The target was the chi subunit of Fluviicoccus DNA polymerase III, or possibly one domain of it.

Target sequence: MTVSRASFYLLKQDSPERLMQTACRLAARAVAEGKTLFIQTRDEAQAAALDEWLWSFPAESFLPHQRIGVDDVLSAPVRFGPKSAAPFGDICLNVSSRPVEHPERYQRVLELFAPDDASRQAARQRWQNYKQLGFSLDHNEV

Starting binder, a 78-residue minibinder: GEEELEEEEEEEVEEEARRTGLSRAEVRYRNARKRLRGLASAFERFSKRARGDPAMQRVLYENAAVYLERILAYAEAQ

Folding the sequences together gives this model.
Amino acid sequence: MTVSRASFYLLKQDSPERLMQTACRLAARAVAEGKTLFIQTRDEAQAAALDEWLWSFPAESFLPHQRIGVDDVLSAPVRFGPKSAAPFGDICLNVSSRPVEHPERYQRVLELFAPDDASRQAARQRWQNYKQLGFSLDHNEV
Amino acid sequence: GEEELEEEEEEEVEEEARRTGLSRAEVRYRNARKRLRGLASAFERFSKRARGDPAMQRVLYENAAVYLERILAYAEAQ
Repeated sequence: MTVSRASFYLLKQDSPERLMQTACRLAARAVAEGKTLFIQTRDEAQAAALDEWLWSFPAESFLPHQRIGVDDVLSAPVRFGPKSAAPFGDICLNVSSRPVEHPERYQRVLELFAPDDASRQAARQRWQNYKQLGFSLDHNEV
Repeated sequence: GEEELEEEEEEEVEEEARRTGLSRAEVRYRNARKRLRGLASAFERFSKRARGDPAMQRVLYENAAVYLERILAYAEAQ
């Protein structure tokens, strides 16, 4: 029996730039490992911002990516938007501060959260939900 | 967004220029060359995986074109 895993990443700085940089670095790592990745954004504005970061960061990276809702066929290793779509990737990276939809469908969920009190509280609720679902949990600072 | 990203790039270029004694333009040129090498290497790896997969091949070509445009714009920015 395979146990799904959720890893929580506390951002050291409360800035949208740190969030985007961390998301791009994690995406680059996932792609380097041969995995496909869905990045769950809060809304379409955040998806548009993430798209701009993916084109330019990390420097020297080439991360084929598709924004969900723009293309009918999702073939890129990195896909992103506020709602998931089939085929589901190997990994979900959550930058939305909302619960991941259908987290059990992924091998791993990566949860980014900011250090402010509201974000920490929302992350604790998501942590408890994963615990109730039987996920293996860990946390990190980035 | 775009403004914060550009500010971070300028800071990195200035730090590298200070460290190496090179002009900002030369630092940008060196960095653009590194980015082009990375693009070519990654494109090669993905192209092998995309054999027999036209949808993925199209994504690779479309994405590579945008990445290339961004690298060239970076190299030309002062």

The site spanned a helical face bearing target Glu52, Trp53, Trp55 and Ser56, the loop from Phe57 to Pro64, and a stretch running on to Pro77. All structures and interface outcomes described here were computed, not measured. Every mutation was made in the binder, on the best design so far, termed the incumbent.

The binder with Leu5Lys + Arg49Lys + Tyr67Glu was predicted to underperform the incumbent by far, and had no reliable pose. Leu5 had rested on target Trp53 and Ser56, while Arg49 only grazed the target. Tyr67 had packed around target Trp55 and Phe62 and hydrogen-bonded to the backbone of Leu54 and Leu63. Placing charges against these aromatic surfaces was probably costly.

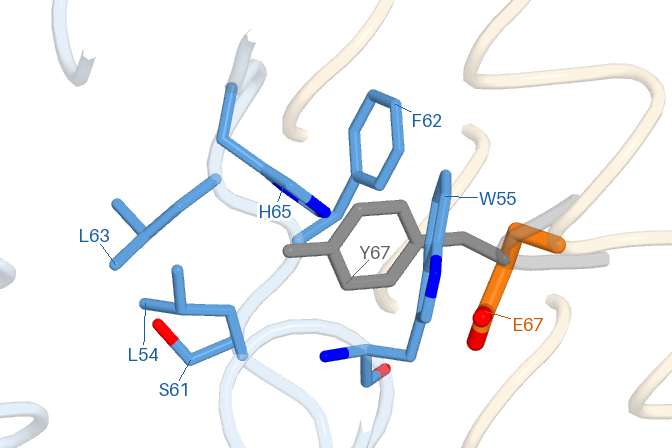
Tyr67Glu near target Trp55, Phe62 and Leu63, with the old side chain gray, the new one orange and target residues blue. In every panel, a dashed line is a polar contact in that particular model; some don't hold up in repeat predictions, and the text doesn't count them.

With Glu4Met + Arg35Met + Val66Met, predicted binding came out much weaker. Glu4 had lain against the like-charged target Glu17, Arg35 against target Glu60 and Val66 against target Trp55. The variant could not be placed with confidence, and these modest contacts did not explain why.

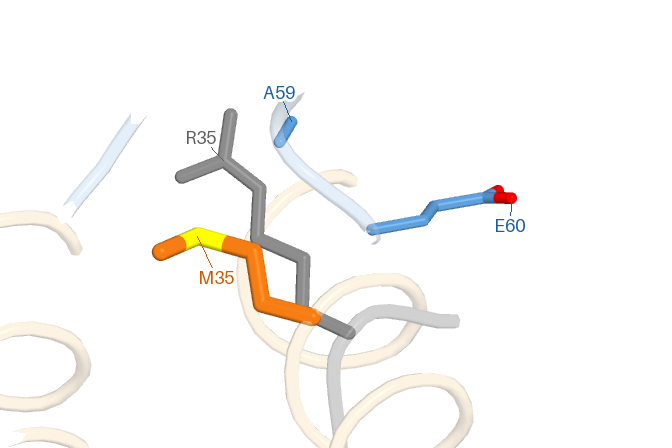
Arg35Met beside target Ala59 and Glu60.

Leu5Met + Arg49Asn + Val59Leu yielded a far looser predicted binder, with no dependable pose. Besides altering the contact with target Trp53 and a peripheral arginine, it lengthened Val59, which had fitted against target Gln66 and Ala76. Room there may have been limited.

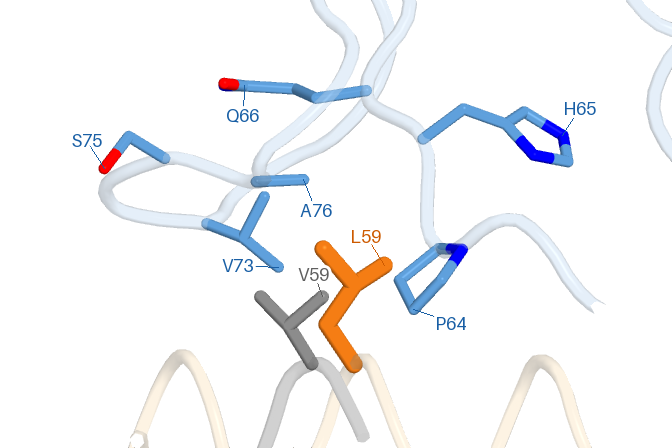
Val59Leu near target Gln66 and Ala76.

The binder with Gly1Gln + Glu8Asp + Arg70Lys was predicted to fall well short of the incumbent. Gln1 reached target Ala49, and Lys70 preserved the salt bridge to target Glu52 and the packing on Trp55. The shorter Asp8 lost the hydrogen bond to target Gln21, and binder Leu5 and Arg35 each shed a contact. No single cause stood out.

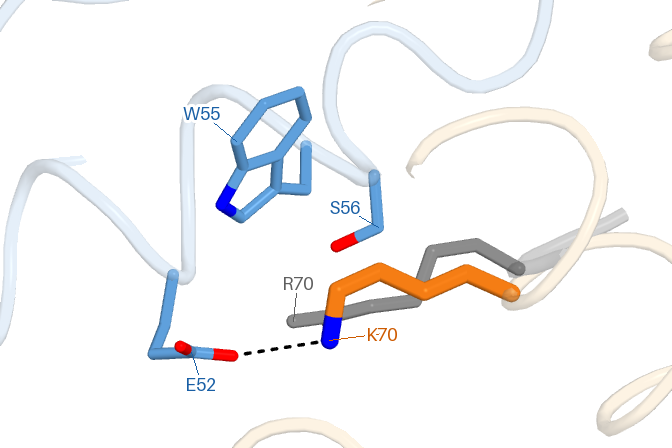
Arg70Lys beside target Glu52 and Trp55.

With Glu8Thr + Phe43Trp + Arg70Lys, modelled binding was weaker. Thr8 traded the bond to target Gln21 for packing on Trp53, and Lys70 again held the salt bridge. Trp43 made no stable contact where phenylalanine had touched target Phe62, so the larger ring added nothing to the interface.

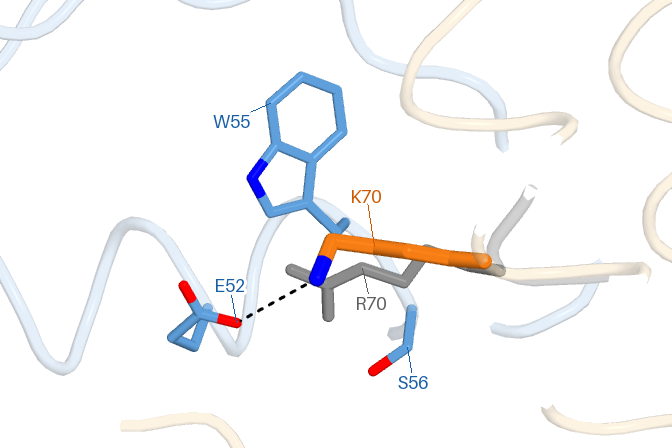
Arg70Lys with target Glu52, Trp55 and Ser56.

Phe43Trp + Ala55Tyr + Val59Ile gave a much looser predicted binder whose placement was uncertain. All three mutations added bulk: by target Phe62, by Val73 and Ser75, which the binder's alanine had only skimmed, and by Gln66 and Ala76. Crowding was a plausible cause.

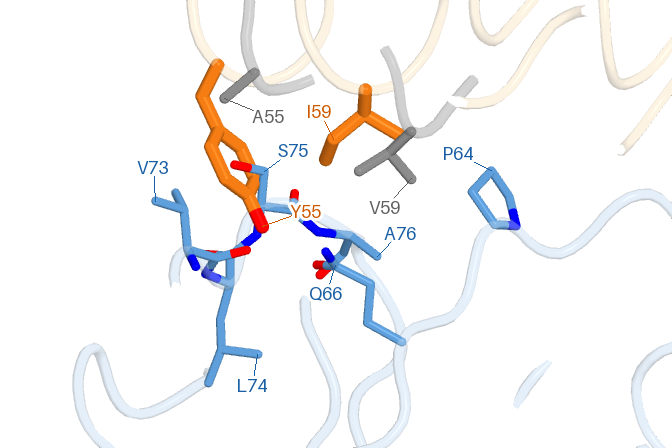
Val59Ile + Ala55Tyr, laid onto the earlier pose, near target Gln66, Val73, Ser75 and Ala76.

The binder with Leu5Glu + Asn63Ser + Val66Arg was expected to trail the incumbent badly, and found no convincing pose. Asn63 had nestled among target Trp55, Phe62 and Pro64 while hydrogen-bonding to His65, including its backbone. Serine was probably too short to do both, and the other mutations put charges where hydrophobic side chains had covered target tryptophans.

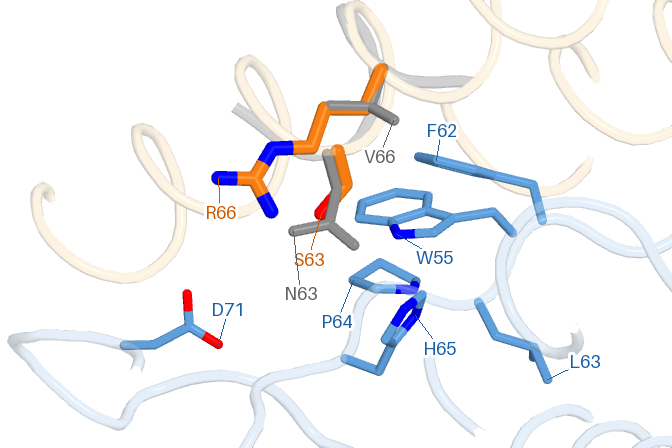
Asn63Ser + Val66Arg near target Trp55, Phe62, Pro64 and His65.

With Glu4Gly + Leu5Phe + Arg35Tyr, predicted binding was far weaker. Gly4 lost touch with target Glu17, Phe5 kept leucine's partners, and Tyr35 packed on target Ala59 as well as Glu60. The contacts offered little explanation, although glycine may have destabilized the first helix and tyrosine removed a positive charge beside an acid.

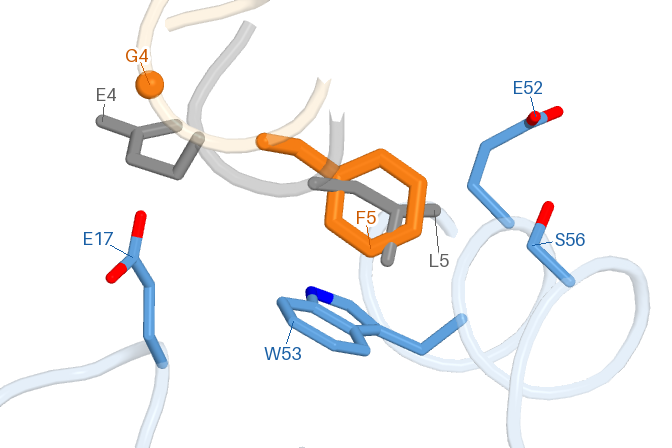
Leu5Phe + Glu4Gly near target Glu17, Trp53 and Ser56.

Glu8Leu + Met56Leu + Ala64Arg produced a far looser binder in the prediction, without a trustworthy pose. Glu8 had bonded to target Gln21, and Met56 had lain on target Ser75 and Pro77. Ala64 had sat directly against target Phe62, where a long, charged arginine seemed especially hard to accommodate.

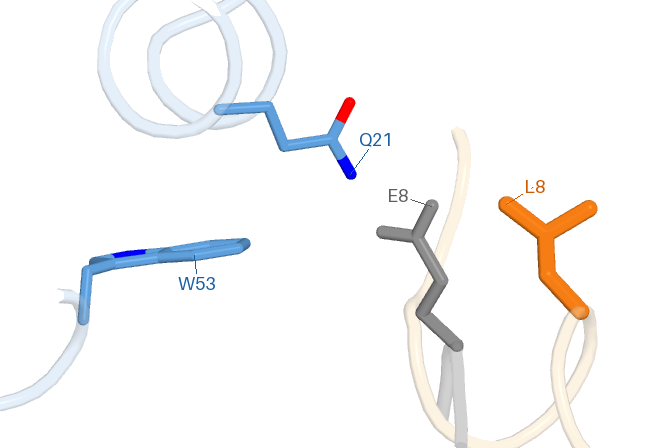
Glu8Leu, laid onto the earlier pose, near target Gln21 and Trp53.

The binder with Gly1Arg + Leu5Val + Ala55Asp was predicted to outbind the incumbent. Arg1 packed on target Ala49, and Asp55 firmed up a marginal contact with target Val73. Val5 kept target Trp53 and exchanged Ser56 for Glu52 and Phe57. Nearby, binder Glu8 gained packing on target Gln21 and Phe57, and Glu9 hydrogen-bonded to target Ser56. The compact valine may have let the first helix seat better, although its effect was not isolated. All three mutations were carried forward.

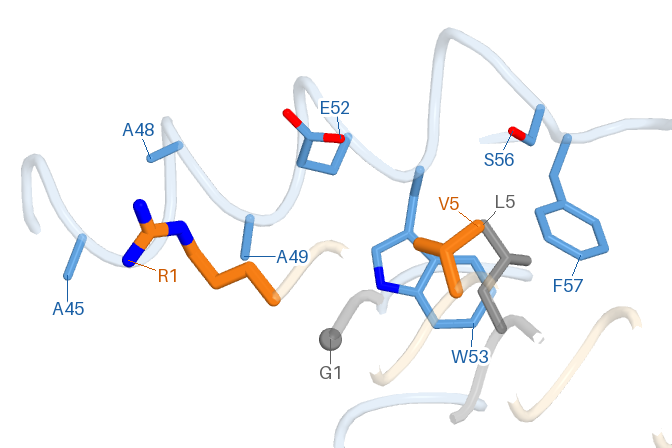
Leu5Val + Gly1Arg near target Ala49, Glu52, Trp53 and Phe57.

With Arg1Lys + Ala42Gly + Phe46Ile, computed binding was much weaker than for the new incumbent. Lys1 let go of target Ala49, Gly42 scarcely reached target Phe62, and Ile46 retained target Val31, Phe62 and Pro64 but missed Pro77. Contacts of the first helix also thinned. The smaller side chains probably left this hydrophobic patch underfilled.

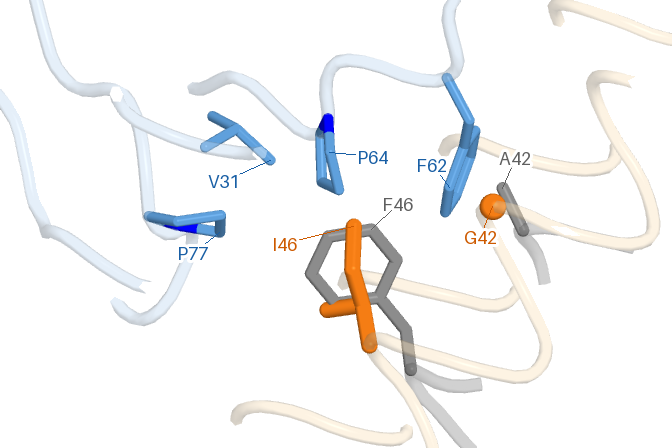
Phe46Ile + Ala42Gly near target Val31, Phe62, Pro64 and Pro77.

Arg1Ser + Glu8Val + Leu39Phe yielded a far tighter predicted binder. Val8 gave up the hydrogen bond to target Gln21 and packed on Glu17, Trp53 and Phe57, while Phe39 took over leucine's contact with target Phe62. Ser1 made only glancing contact, and binder Phe43, Met56 and Leu60 each lost one. A nonpolar group against the target's aromatic pair, one less acid near target Glu17 and ring-to-ring packing at Phe62 could all have contributed. This variant became the incumbent.

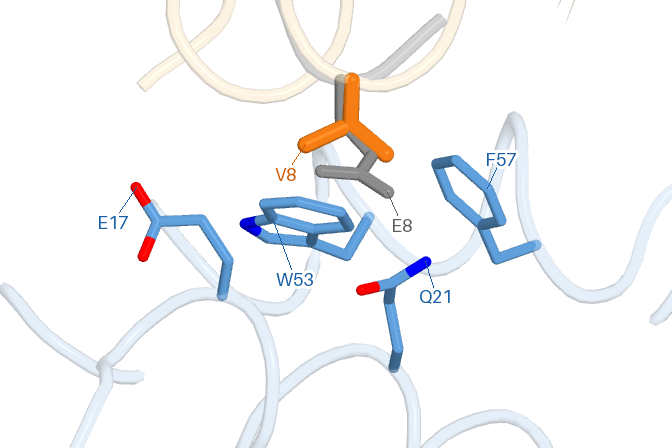
Glu8Val among target Glu17, Gln21, Trp53 and Phe57.

The binder with Arg35Gly + Ala42Gly + Asn63His was predicted to underperform it by a wide margin. His63 preserved asparagine's packing and its bond to the backbone of target His65. The glycines, however, largely withdrew from target Glu60 and Phe62, and binder Glu9 lost its hold on target Ser56 and Phe57. Two glycines may also have loosened the second helix.

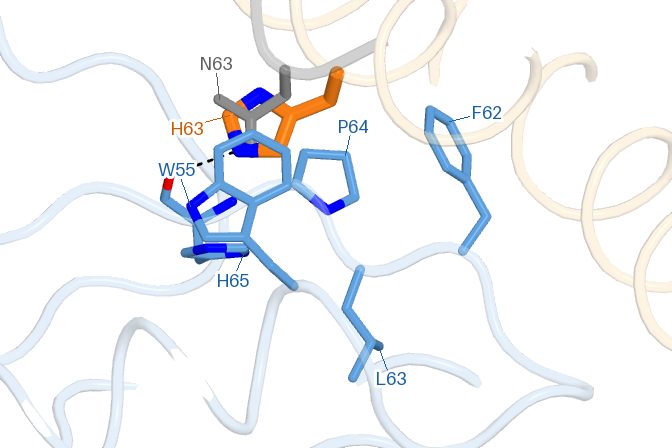
Asn63His among target Trp55, Phe62, Pro64 and His65.

With Glu2Arg + Phe46Gly + Tyr67Glu, predicted binding was far weaker and the pose unresolved. Arg2 removed a like-charge pairing with target Glu52. Any benefit was probably outweighed by the loss of two rings, Phe46 on target Val31, Pro64 and Pro77, and Tyr67 on target Trp55, Ser61 and Phe62.

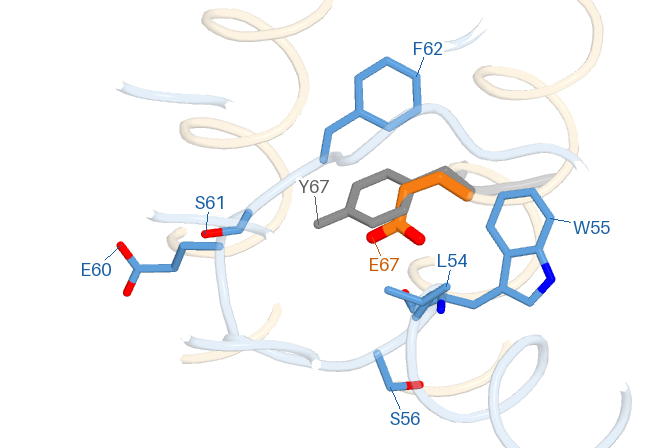
Tyr67Glu, laid onto the earlier pose, near target Trp55, Ser61 and Phe62.

Ala42Trp + Asp55Val + Leu60Tyr made a much looser modelled binder with a shifted pose. Trp42 reached beyond target Phe62 to Pro64 and Leu74, Tyr60 left Phe62 for Leu74, and Val55 lost target Val73. Binder Phe46 came away from target Val31 and Pro64, suggesting that the large rings had displaced existing packing.

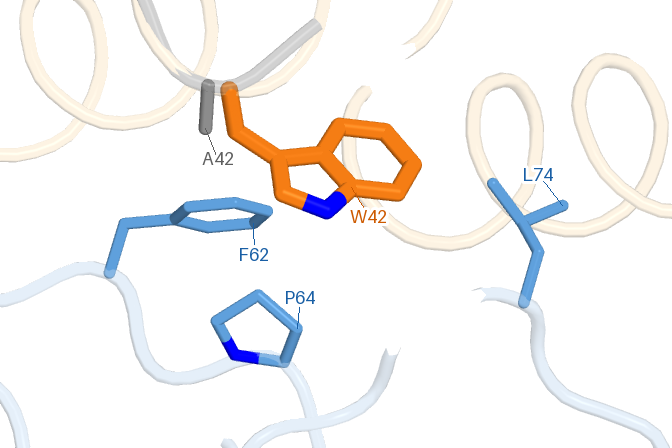
Ala42Trp near target Phe62, Pro64 and Leu74, with the old binder laid onto the new pose.

The binder with Val8Ile + Glu12Pro + Val59Phe was predicted to lag far behind the incumbent and lacked a credible pose. Proline probably distorted the helix where Glu12 had touched target Phe57. The other mutations enlarged valines that had fitted against target Trp53 and Ala76, respectively.

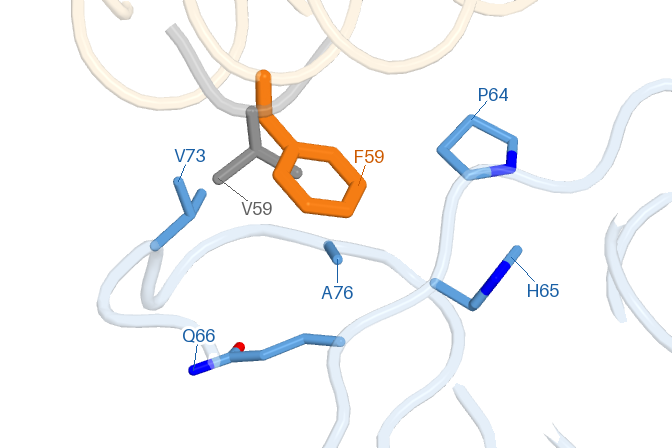
Val59Phe near target Gln66 and Ala76.

With Glu9Asn + Phe39Leu + Arg70Phe, expected binding was much weaker, and no pose was well supported. Asparagine shortened the side chain that had bonded to target Ser56, and Phe70 could not form the salt bridge to target Glu52. Leu39 had been compatible with a pose earlier, which pointed toward these polar losses.

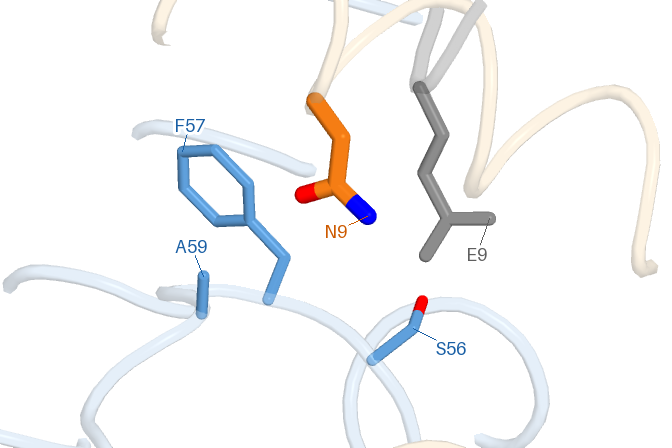
Glu9Asn near target Ser56 and Phe57.

Glu9Arg + Glu12Asn + Phe39Tyr yielded a far looser predicted binder that could not be reliably positioned. Both glutamates had packed on target Phe57, and Glu9 had also bonded to target Ser56. Disturbing them, or adding a hydroxyl near target Phe62, may have been responsible.

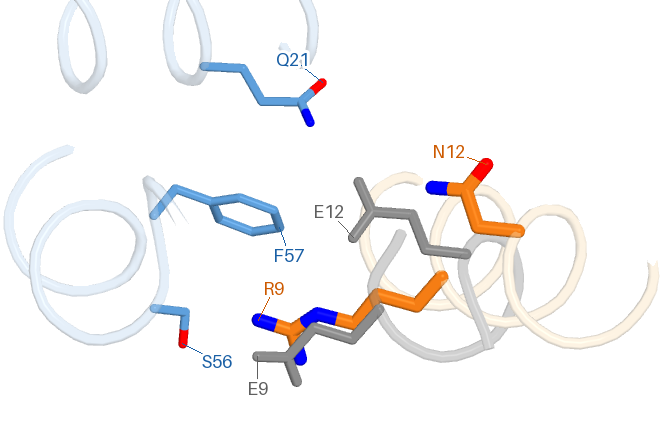
Glu9Arg + Glu12Asn, laid onto the earlier pose, near target Ser56 and Phe57.

The binder with Val5His + Val8Tyr + Val66Leu was predicted to underperform the incumbent greatly. His5 gained a hydrogen bond to target Ser56 but lost Glu52, Tyr8 lost target Glu17, and Leu66 stayed on target Trp55. Both new rings still touched target Trp53, but binder Glu9 left target Phe57, suggesting a poorer fit of the first helix.

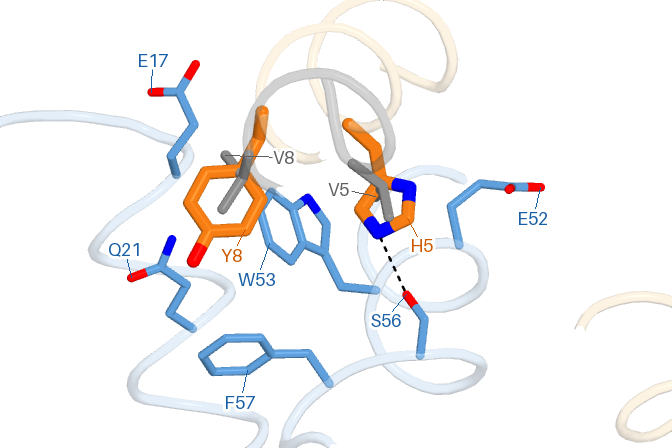
Val8Tyr + Val5His near target Trp53, Ser56 and Phe57.

The best design overall differed from the start by Gly1Ser + Leu5Val + Glu8Val + Leu39Phe + Ala55Asp. It was predicted to bind far better, with a confidently modelled interface.

Final sequence: SEEEVEEVEEEEVEEEARRTGLSRAEVRYRNARKRLRGFASAFERFSKRARGDPDMQRVLYENAAVYLERILAYAEAQ

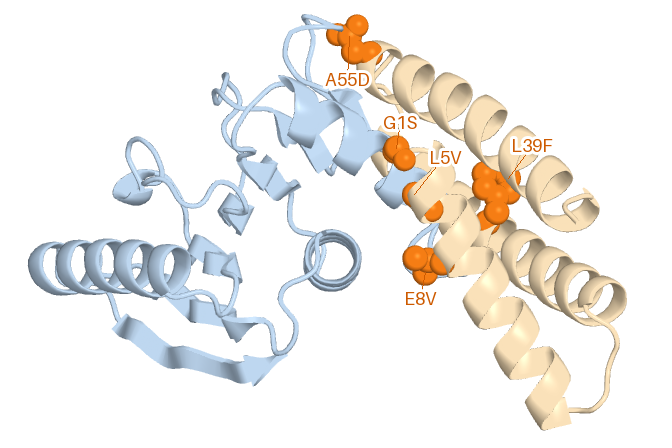
The final complex, with the target pale blue, the binder pale orange and side chains that differ from the start as orange spheres.

Because mutations always came in groups, preferences at single positions remained inferences. The predictions favored compact valines at binder positions 5 and 8 against target Trp53, with Glu9 bonded to target Ser56 and both Glu9 and Glu12 on target Phe57. Around target Phe62 and Pro64, they favored aromatic rings at binder positions 39, 46 and 67, alanine at 42 and leucine at 60. The best design also placed Asp55 by target Val73 and kept Val59 by target Ala76, Asn63 bonded to the target His65 backbone, Val66 on target Trp55 and Arg70 paired with target Glu52. The predictions disfavored variants that put glycine or proline into the binder's helices, added bulk at positions 42, 59 or 60, or introduced charges at positions 5, 64, 66 or 67, where the binder met the target's aromatic residues.